# Editing a nanobody against a Bacillus LysR family regulator

The starting design is a 113-residue nanobody that sits against two helices and an adjoining loop of a LysR family transcriptional regulator from Bacillus, possibly a single domain of that protein.

Target sequence: MTKLITFQYKVFLTVVECGSFTKAGEKLGLTQSGVSHNIAKLESELGVVLLRRNRNGLSLTDAGDAAYSANHSSCVIA

Starting nanobody: QVQLQESGGGLVQPGGSLRLSCAASGTGAGLNAAGWYRQAPGKERELVASIFRLDVELYAESVEGRFTISRDNVKNTLYLQMNSLKPEDTAMYYCRDYNSESWGQGTQVTVSS

Structure prediction before any mutation:
């Protein structure tokens, strides 16, 4: 199986790098809801939750950390 | 509750191969999202490889091309084929089931001349 959902995965990486759905959306040309939709679709395809929201912001699950650690770069805030 | 049992570790010379297994019990869903981690003495635990639904595979850069993760959903077993082993691969290897957040007890891999 070599098929990887590259856009949804790119959206995920961008969210983690920016720490914010809104900032990721600005970078990608998507609304916050468009970012959220792409993340949800990726999680459904992979069969696992990658991100959790809590009172203090976003955090990675272990699966999310695995997906991020394999291929990531630092977020640059403009 | 998911229980995970690793096996297949041992002592091997550099350039050798080992195949690790992780048998899951207490689950009906299998290992849809799972991974292998390792921890060498004095180091932090690190990710080695992960496999997700649709057989999406991710590897740490240090093992890519040498290790292959796979699973058998009928047997509820996760595998790690380790080829071209190096002394720096020496560690305790752990299986992780991401959905149940369970860990195995680990199996020791020692690569030494």
């Amino acid at each position: 199986m070599t098929k990887l959902i590259t856009f949804q995965y790119k959206v995920f990486l961008t969210v983690v790098e920016c720490g914010s759905f809104t900032k990721a959306g600005e970078k990608l040309g998507l609304t916050q809801s468009g970012v959220s939709h792409n993340i949800a679709k990726l999680e459904s395809e992979l069969g696992v939750v990658l991100l959790r929201r809590n009172r203090n912001g976003l955090s990675l699950t272990d699966a999310g950390d695995a997906a991020y650690s394999a291929n990531h770069s630092s977020c640059v805030i403009a | 509750q998911v229980q995970l049992q690793e096996s297949g570790g041992g002592l091997v010379q550099p350039g050798g191969s080992l195949r690790l297994s992780c048998a899951a019990s207490g689950t009906g869903a299998g290992l849809n999202a799972a991974g292998w981690y390792r921890q060498a003495p004095g180091k932090e635990r690190e990710l080695v490889a992960s496999i997700f639904r649709l057989d999406v595979e991710l590897y740490a850069e240090s093992v890519e091309g040498r290790f292959t993760i796979s699973r058998d959903n009928v047997k509820n077993t996760l595998y790690l084929q380790m080829n071209s082993l190096k002394p720096e691969d020496t560690a305790m290897y752990y299986c992780r089931d991401y959905n149940s957040e369970s860990w195995g007890q680990g199996t020791q891999v020692t690569v030494s001349s």

Residues are numbered sequentially along each chain, without an antibody numbering scheme. All structures and outcomes here are computed, and no affinity is measured.

The binder's CDR2 residues Phe52, Arg53 and Val56 gather around target Leu46, while Leu58 and framework Leu47 lie along the helix bearing target Ala66 to Ala70. In CDR1, Ala33 meets target Val48. In CDR3, Arg96 and Glu101 form salt bridges with target Asp62 and Arg52, respectively. Each mutant is built on, and compared with, the best design so far, called the working design.

## Ala33 to Leu and Tyr98 to Phe

Ala33 rests against target Val48, and Tyr98 against target Asp62 and Ala63. In the prediction, these edits seem to diminish affinity greatly. No reliable pose emerges; either crowding by leucine or loss of the tyrosine hydroxyl could be responsible.

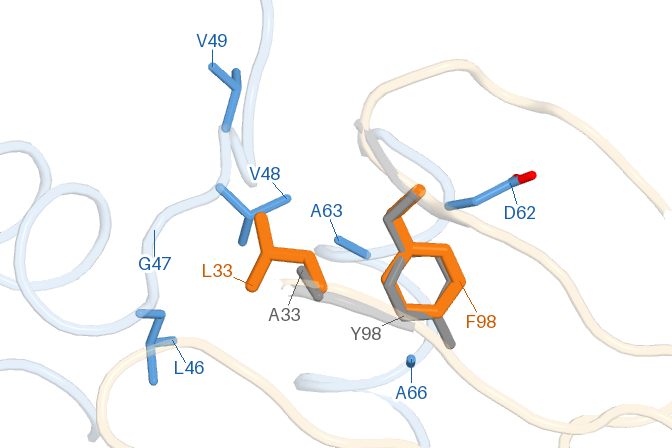
Ala33 to Leu and Tyr98 to Phe, laid onto the earlier pose near target Val48, Asp62 and Ala63, with old side chains gray, new ones orange and target residues blue. In every panel, a dashed line is a polar contact in that particular model; the discussion ignores those that don't recur across predictions.

## Val56 to Tyr and Leu58 to Ile

Val56 touches target Leu46, and Leu58 touches target Ala67 and Ala70. The binder with both edits is predicted to outbind the working design, and replaces it. Ile58 keeps the alanine contacts, while Tyr56 spans target Leu46 and Ile77. Binder Glu57 and Tyr59 gain backbone hydrogen bonds to target Ala78 and Val76, so a broader interface may explain the gain.

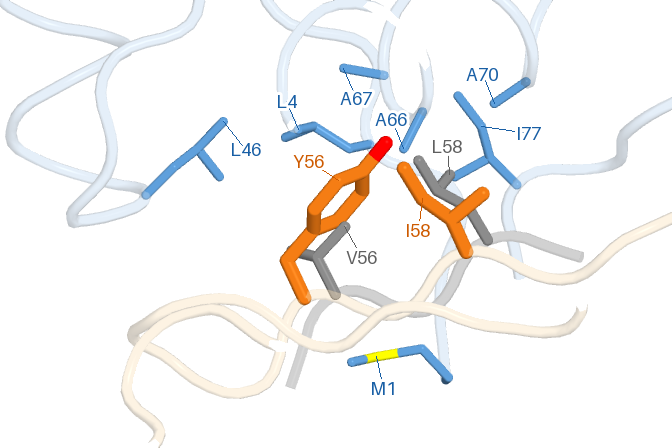
Val56 to Tyr and Leu58 to Ile near target Leu46, Ala67, Ala70 and Ile77.

## Arg53 to Gln and Asn99 to Leu

Arg53 lies against target Leu46 and Gly47 and hydrogen-bonds to the backbone of target Glu45 and Leu46. Asn99 bonds to the backbone of target Gly47. Owing to the two edits, the modelled complex weakens. Gln53 preserves most contacts, but Leu99, now against target Val48, has no side-chain group for hydrogen bonding. That loss may matter, as may the lost backbone bonds of binder Glu57 and Tyr59.

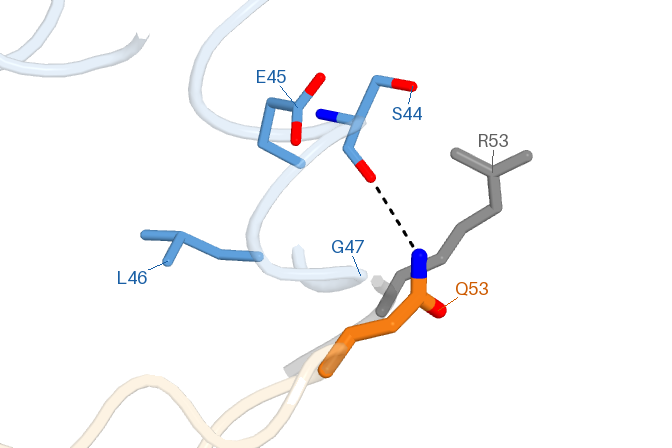
Arg53 to Gln beside target Ser44 to Gly47.

## Ala33 to Glu, Tyr56 to Ile, Glu57 to Tyr and Tyr59 to Glu

Ala33 meets target Val48, Tyr56 covers target Leu46 and Ile77, and Glu57 and Tyr59 pair with the target's C-terminal backbone. When these edits are introduced, the predicted complex is far weaker. Its pose is uncertain. A charge beside nonpolar target Val48 is one plausible cost among several.

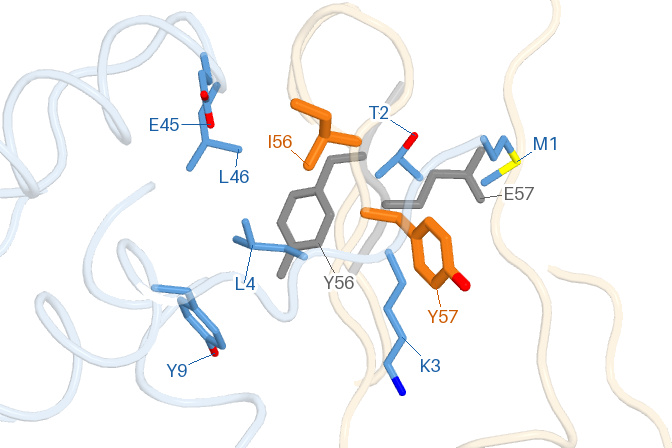
Tyr56 to Ile and Glu57 to Tyr near target Met1, Tyr9 and Leu46.

## Tyr56 to Leu and Tyr98 to Ser

These tyrosines cover target Leu46 and Ile77, and target Asp62 and Ala63, respectively. Replacing both seems to cut predicted affinity sharply. No dependable pose remains, perhaps because two broad packing surfaces shrink at once.

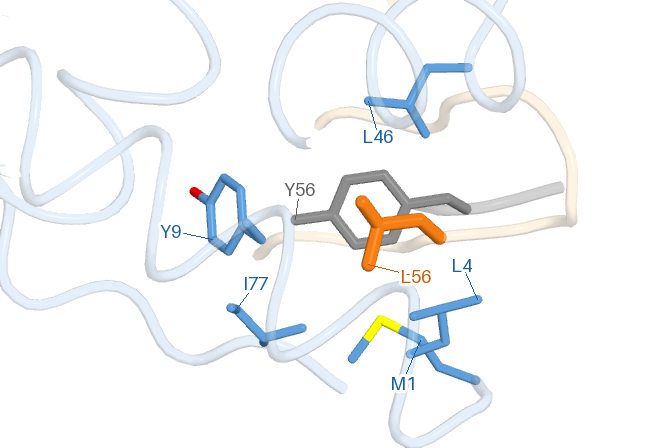
Tyr56 to Leu near target Leu46 and Ile77.

## Arg53 to His, Tyr56 to Ile, Glu57 to Ile and Asn99 to Ser

Arg53 and Tyr56 flank target Leu46, while Glu57 and Asn99 bond to the backbone of target Ala78 and Gly47. This mutant is predicted to underperform the working design by a wide margin. His53 retains arginine's contacts and Ile56 touches target Met1 and Leu46, but Ile57 disengages and Ser99 only grazes target Gly47. The lost hydrogen bonds may contribute.

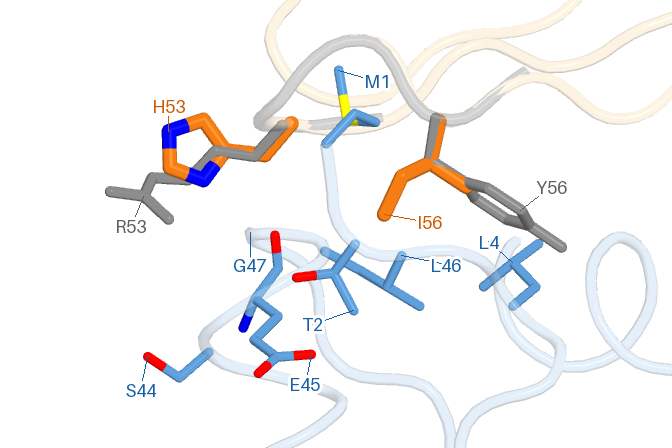
Arg53 to His and Tyr56 to Ile near target Met1, Glu45 and Leu46.

## Arg53 to Ser, Tyr56 to Phe, Tyr59 to Val and Glu101 to Asp

Arg53 and Tyr56 contact target Leu46, Tyr59 meets target Val76 and Ala78, and Glu101 pairs with target Arg52. With these edits, the modelled complex weakens greatly. The pose shifts, Ser53 and Phe56 stay on target Leu46, and Val59 loses contact. Asp101 sits near target Asp62, probably trading a salt bridge for repulsion.

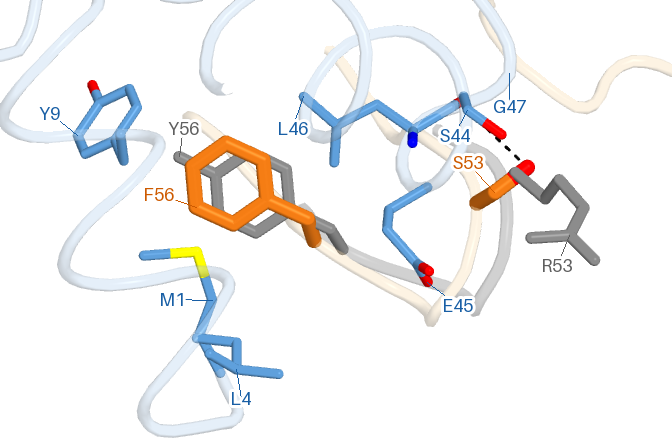
Arg53 to Ser and Tyr56 to Phe near target Met1, Tyr9 and Leu46.

## Phe52 to Glu

Phe52 nestles among target Leu46, Val48 and Ala63. When glutamate takes its place, the predicted complex is much weaker. No credible pose is found, most likely because a carboxylate is costly to bury in this nonpolar patch and cannot replace the ring's packing.

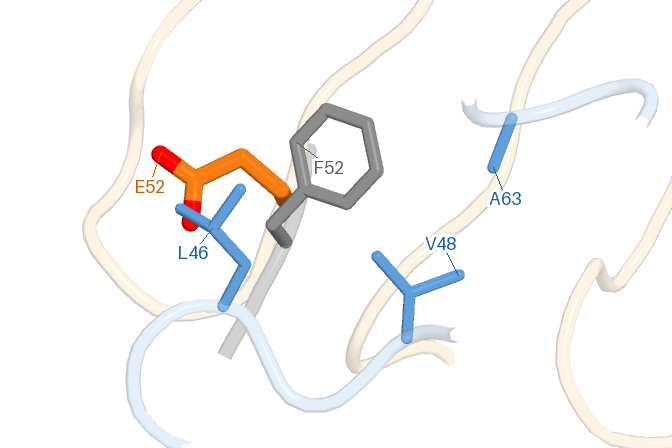
Phe52 to Glu among target Leu46, Val48 and Ala63.

## Asp55 to Glu, Tyr59 to Ala, Tyr98 to Leu and Glu101 to Asp

Asp55 has no stable partner, Tyr59 meets the target's C-terminus, Tyr98 covers target Asp62 and Ala63, and Glu101 pairs with target Arg52. Together, the edits seem to lower computed affinity severely. The pose is unresolved, so the costs of removing two rings and shortening the salt-bridging acid cannot be separated.

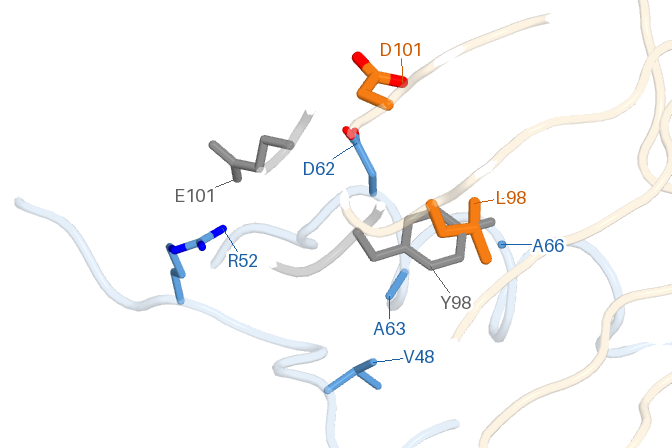
Tyr98 to Leu and Glu101 to Asp near target Arg52, Asp62 and Ala63.

## Phe52 to Leu and Tyr56 to Arg

Both original rings lean on target Leu46. The binder with these edits is expected to bind far less well than the working design. It finds no convincing pose, suggesting that this nonpolar surface needs at least one of the rings.

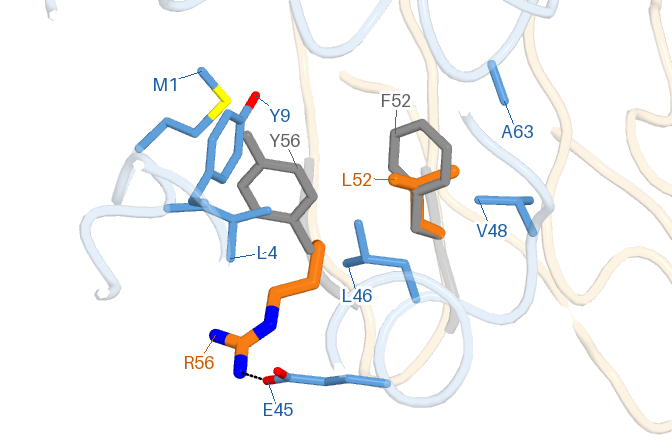
Phe52 to Leu and Tyr56 to Arg near target Leu46, Val48 and Ala63.

## Tyr56 to Pro

Tyr56 spans target Leu46 and Ile77. Owing to this edit, the predicted complex weakens. Proline scarcely reaches target Leu46, and binder Arg53 also loses its packing there. Reduced coverage and a constrained backbone are both plausible causes.

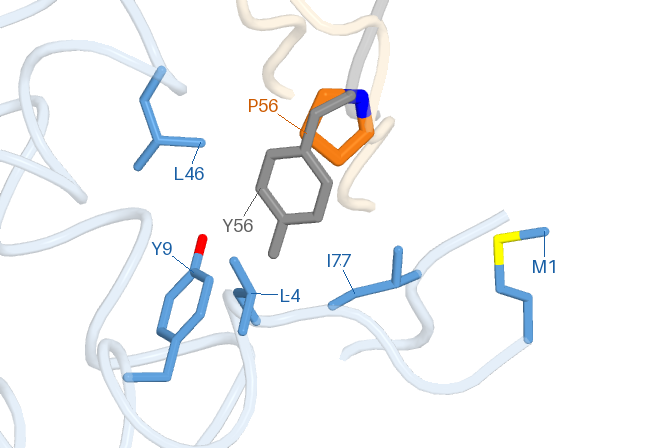
Tyr56 to Pro near target Leu46 and Ile77.

## Arg53 to Lys and Asn99 to Leu

Arg53 and Asn99 both hydrogen-bond to the target backbone between Glu45 and Gly47. When the pair is replaced, the modelled complex is weaker. Lys53 stays against target Leu46 and Gly47 but drops the bond to target Glu45, and binder Tyr59 loses its contacts. Leu99 again exchanges a hydrogen bond for contact with target Val48, apparently a poor trade.

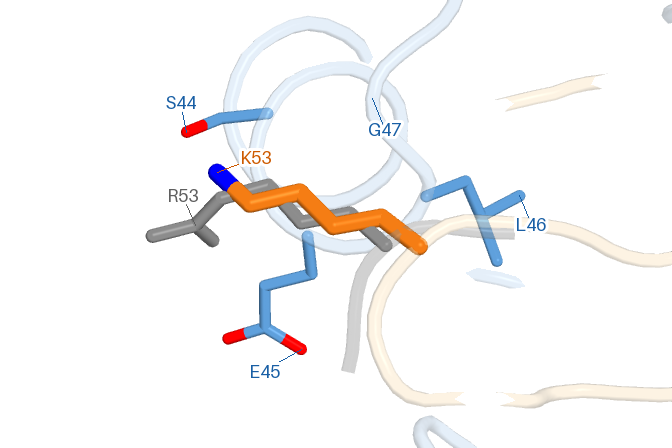
Arg53 to Lys beside target Ser44 to Gly47.

## Ile58 to Phe and Tyr59 to Trp

Ile58 touches target Ala67 and Ala70, and Tyr59 meets target Val76 and Ala78. These edits seem to leave predicted affinity about intact, and are not retained. In a shifted pose, Phe58 reaches target Tyr9 and Ala67, while Trp59 only brushes target Ala70. New packing may offset the lost backbone bonds to the target's C-terminal stretch.

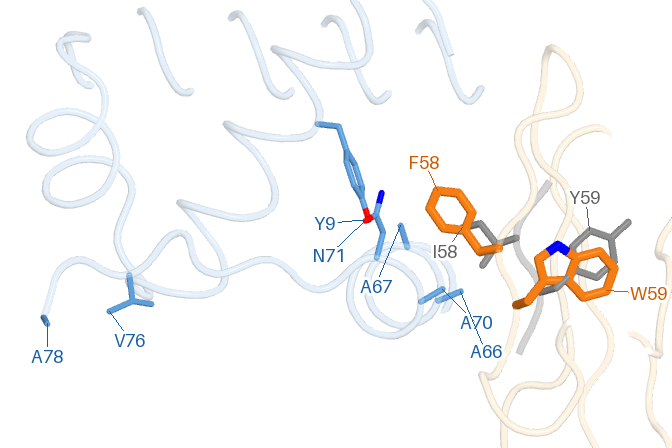
Ile58 to Phe and Tyr59 to Trp near target Tyr9, Ala67, Ala70 and Val76.

## Leu54 to Gly

Leu54 makes only glancing contact with target Glu45. The binder with glycine here is predicted to outbind the working design, and succeeds it. Gly54 has no stable target contact, so its own interactions do not explain the gain. Its flexibility may let CDR2 settle differently, and binder Tyr56 now hydrogen-bonds to target Glu45.

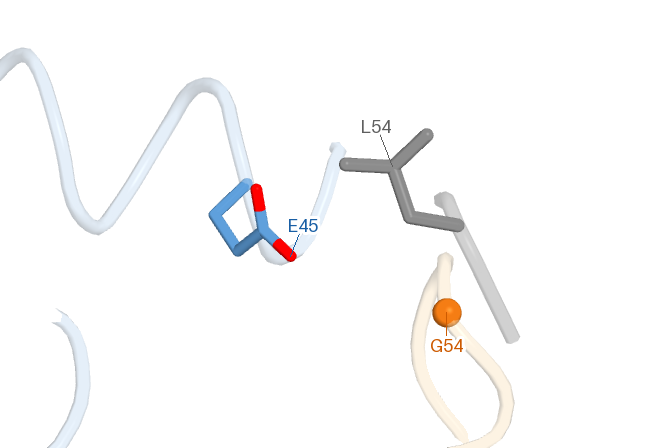
Leu54 to Gly beside target Glu45.

## Asp55 to Tyr, Tyr56 to Trp, Glu57 to Leu and Glu101 to Asp

Asp55 lacks a partner, Tyr56 contacts target Ile5, Glu45 and Leu46, Glu57 skims the target's C-terminus, and Glu101 pairs with target Arg52. With these edits, the computed complex weakens. In a shifted pose, Tyr55 bonds to target Glu45, and Trp56 and Leu57 find new packing. However, binder Arg53 loses its backbone bond to target Leu46, and Asp101 again approaches target Asp62, which may outweigh the additions.

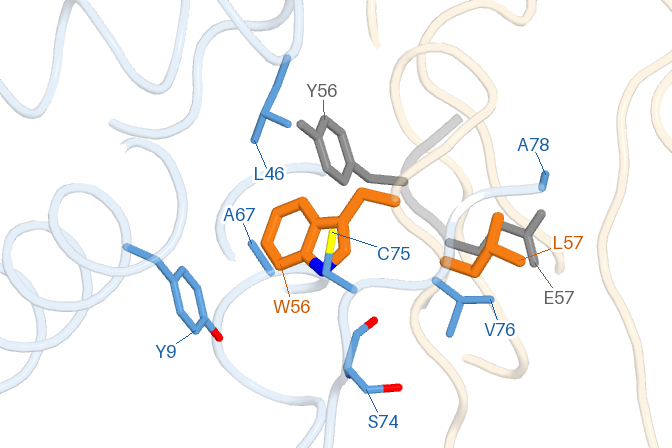
Tyr56 to Trp and Glu57 to Leu near target Tyr9, Leu46, Cys75 and Val76.

## Gly30 to Ser, Ala34 to Met, Ser50 to Thr and Phe52 to Tyr

Gly30 and Ala34 have no stable target contacts, Ser50 grazes target Ala66, and Phe52 lies against target Leu46 and Val48. When these edits are introduced, the predicted complex is tighter, and all four are carried forward. Tyr52 keeps the ring's packing and adds hydrogen bonds to the backbone of target Ala63 and Ala67. Thr50 settles against target Ala66, and binder Asn32 gains contact with target Gly47. These additions plausibly help, although no edit is isolated and Ser30 and Met34, which still lack contacts, could act indirectly.

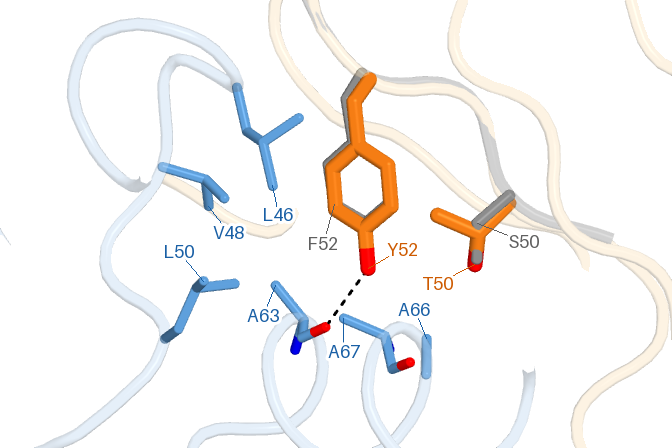
Ser50 to Thr and Phe52 to Tyr near target Leu46, Val48, Ala63, Ala66 and Ala67.

## Tyr56 to Pro and Ile58 to Leu

Tyr56 contacts target Ile5, Glu45 and Leu46, and Ile58 touches target Ala70. These edits seem to diminish predicted affinity drastically. No trustworthy pose survives. Proline is the likelier cause, given its earlier cost alone, although leucine may contribute.

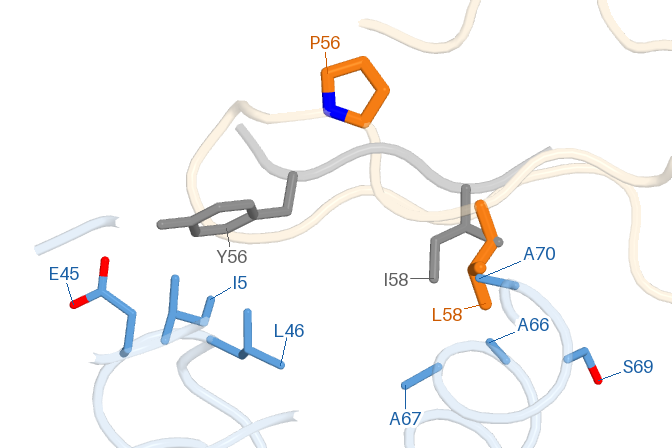
Tyr56 to Pro and Ile58 to Leu, laid onto the earlier pose near target Ile5, Glu45, Leu46 and Ala70.

## Arg53 to Lys

Arg53 now bonds to the backbone of target Ser44 and Leu46 and rests against target Leu46 and Gly47. The binder with lysine is predicted roughly to match the working design, which keeps arginine. Every contact at this position persists, suggesting that either long basic side chain serves. This points to Asn99 to Leu as the likelier liability in the earlier pairing, though the background has since changed.

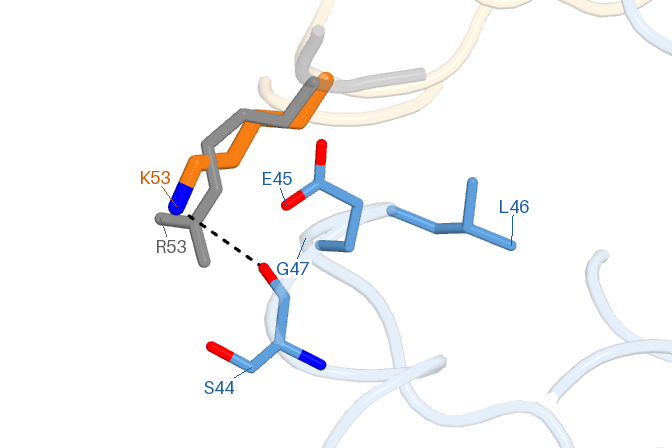
Arg53 to Lys beside target Ser44 to Gly47.

## The final design and what the target favors

The best design carries Gly30 to Ser, Ala34 to Met, Ser50 to Thr, Phe52 to Tyr, Leu54 to Gly, Val56 to Tyr and Leu58 to Ile. It is predicted to bind far better than the start, with a confidently modelled interface.

Final nanobody: QVQLQESGGGLVQPGGSLRLSCAASGTGASLNAMGWYRQAPGKERELVATIYRGDYEIYAESVEGRFTISRDNVKNTLYLQMNSLKPEDTAMYYCRDYNSESWGQGTQVTVSS

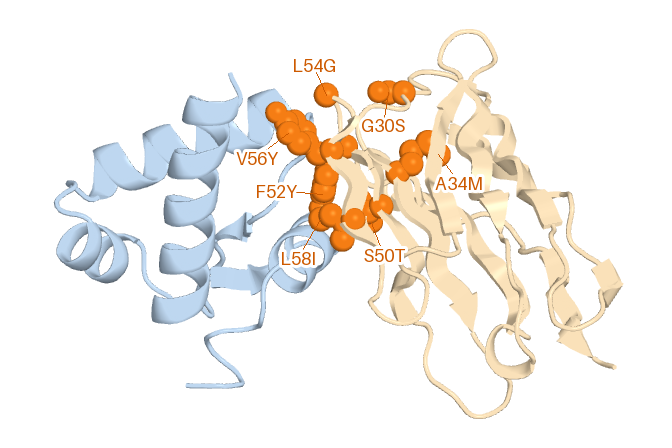
The final complex, with the target pale blue, the binder pale orange and side chains that differ from the start as orange spheres.

The predictions favor aromatic rings around target Leu46, particularly tyrosines at binder positions 52 and 56, which combine packing with hydrogen bonds. Nearby, they favor glycine at binder 54 and accept arginine or lysine at 53. Binder Thr50 and Ile58 suit the target's alanine-rich helix.

With less certainty, since these positions change only in combination, they favor keeping the binder's small Ala33 against target Val48, Tyr98 over target Asp62 and Ala63, and Asn99 bonded to target Gly47. The salt bridges from binder Arg96 and Glu101 persist, although Arg96 is never varied. The clearest edits to avoid are glutamate at binder 52 and proline at 56; shortening Glu101 to Asp is also suspect, because it can leave that acid near target Asp62 and without its partner, target Arg52.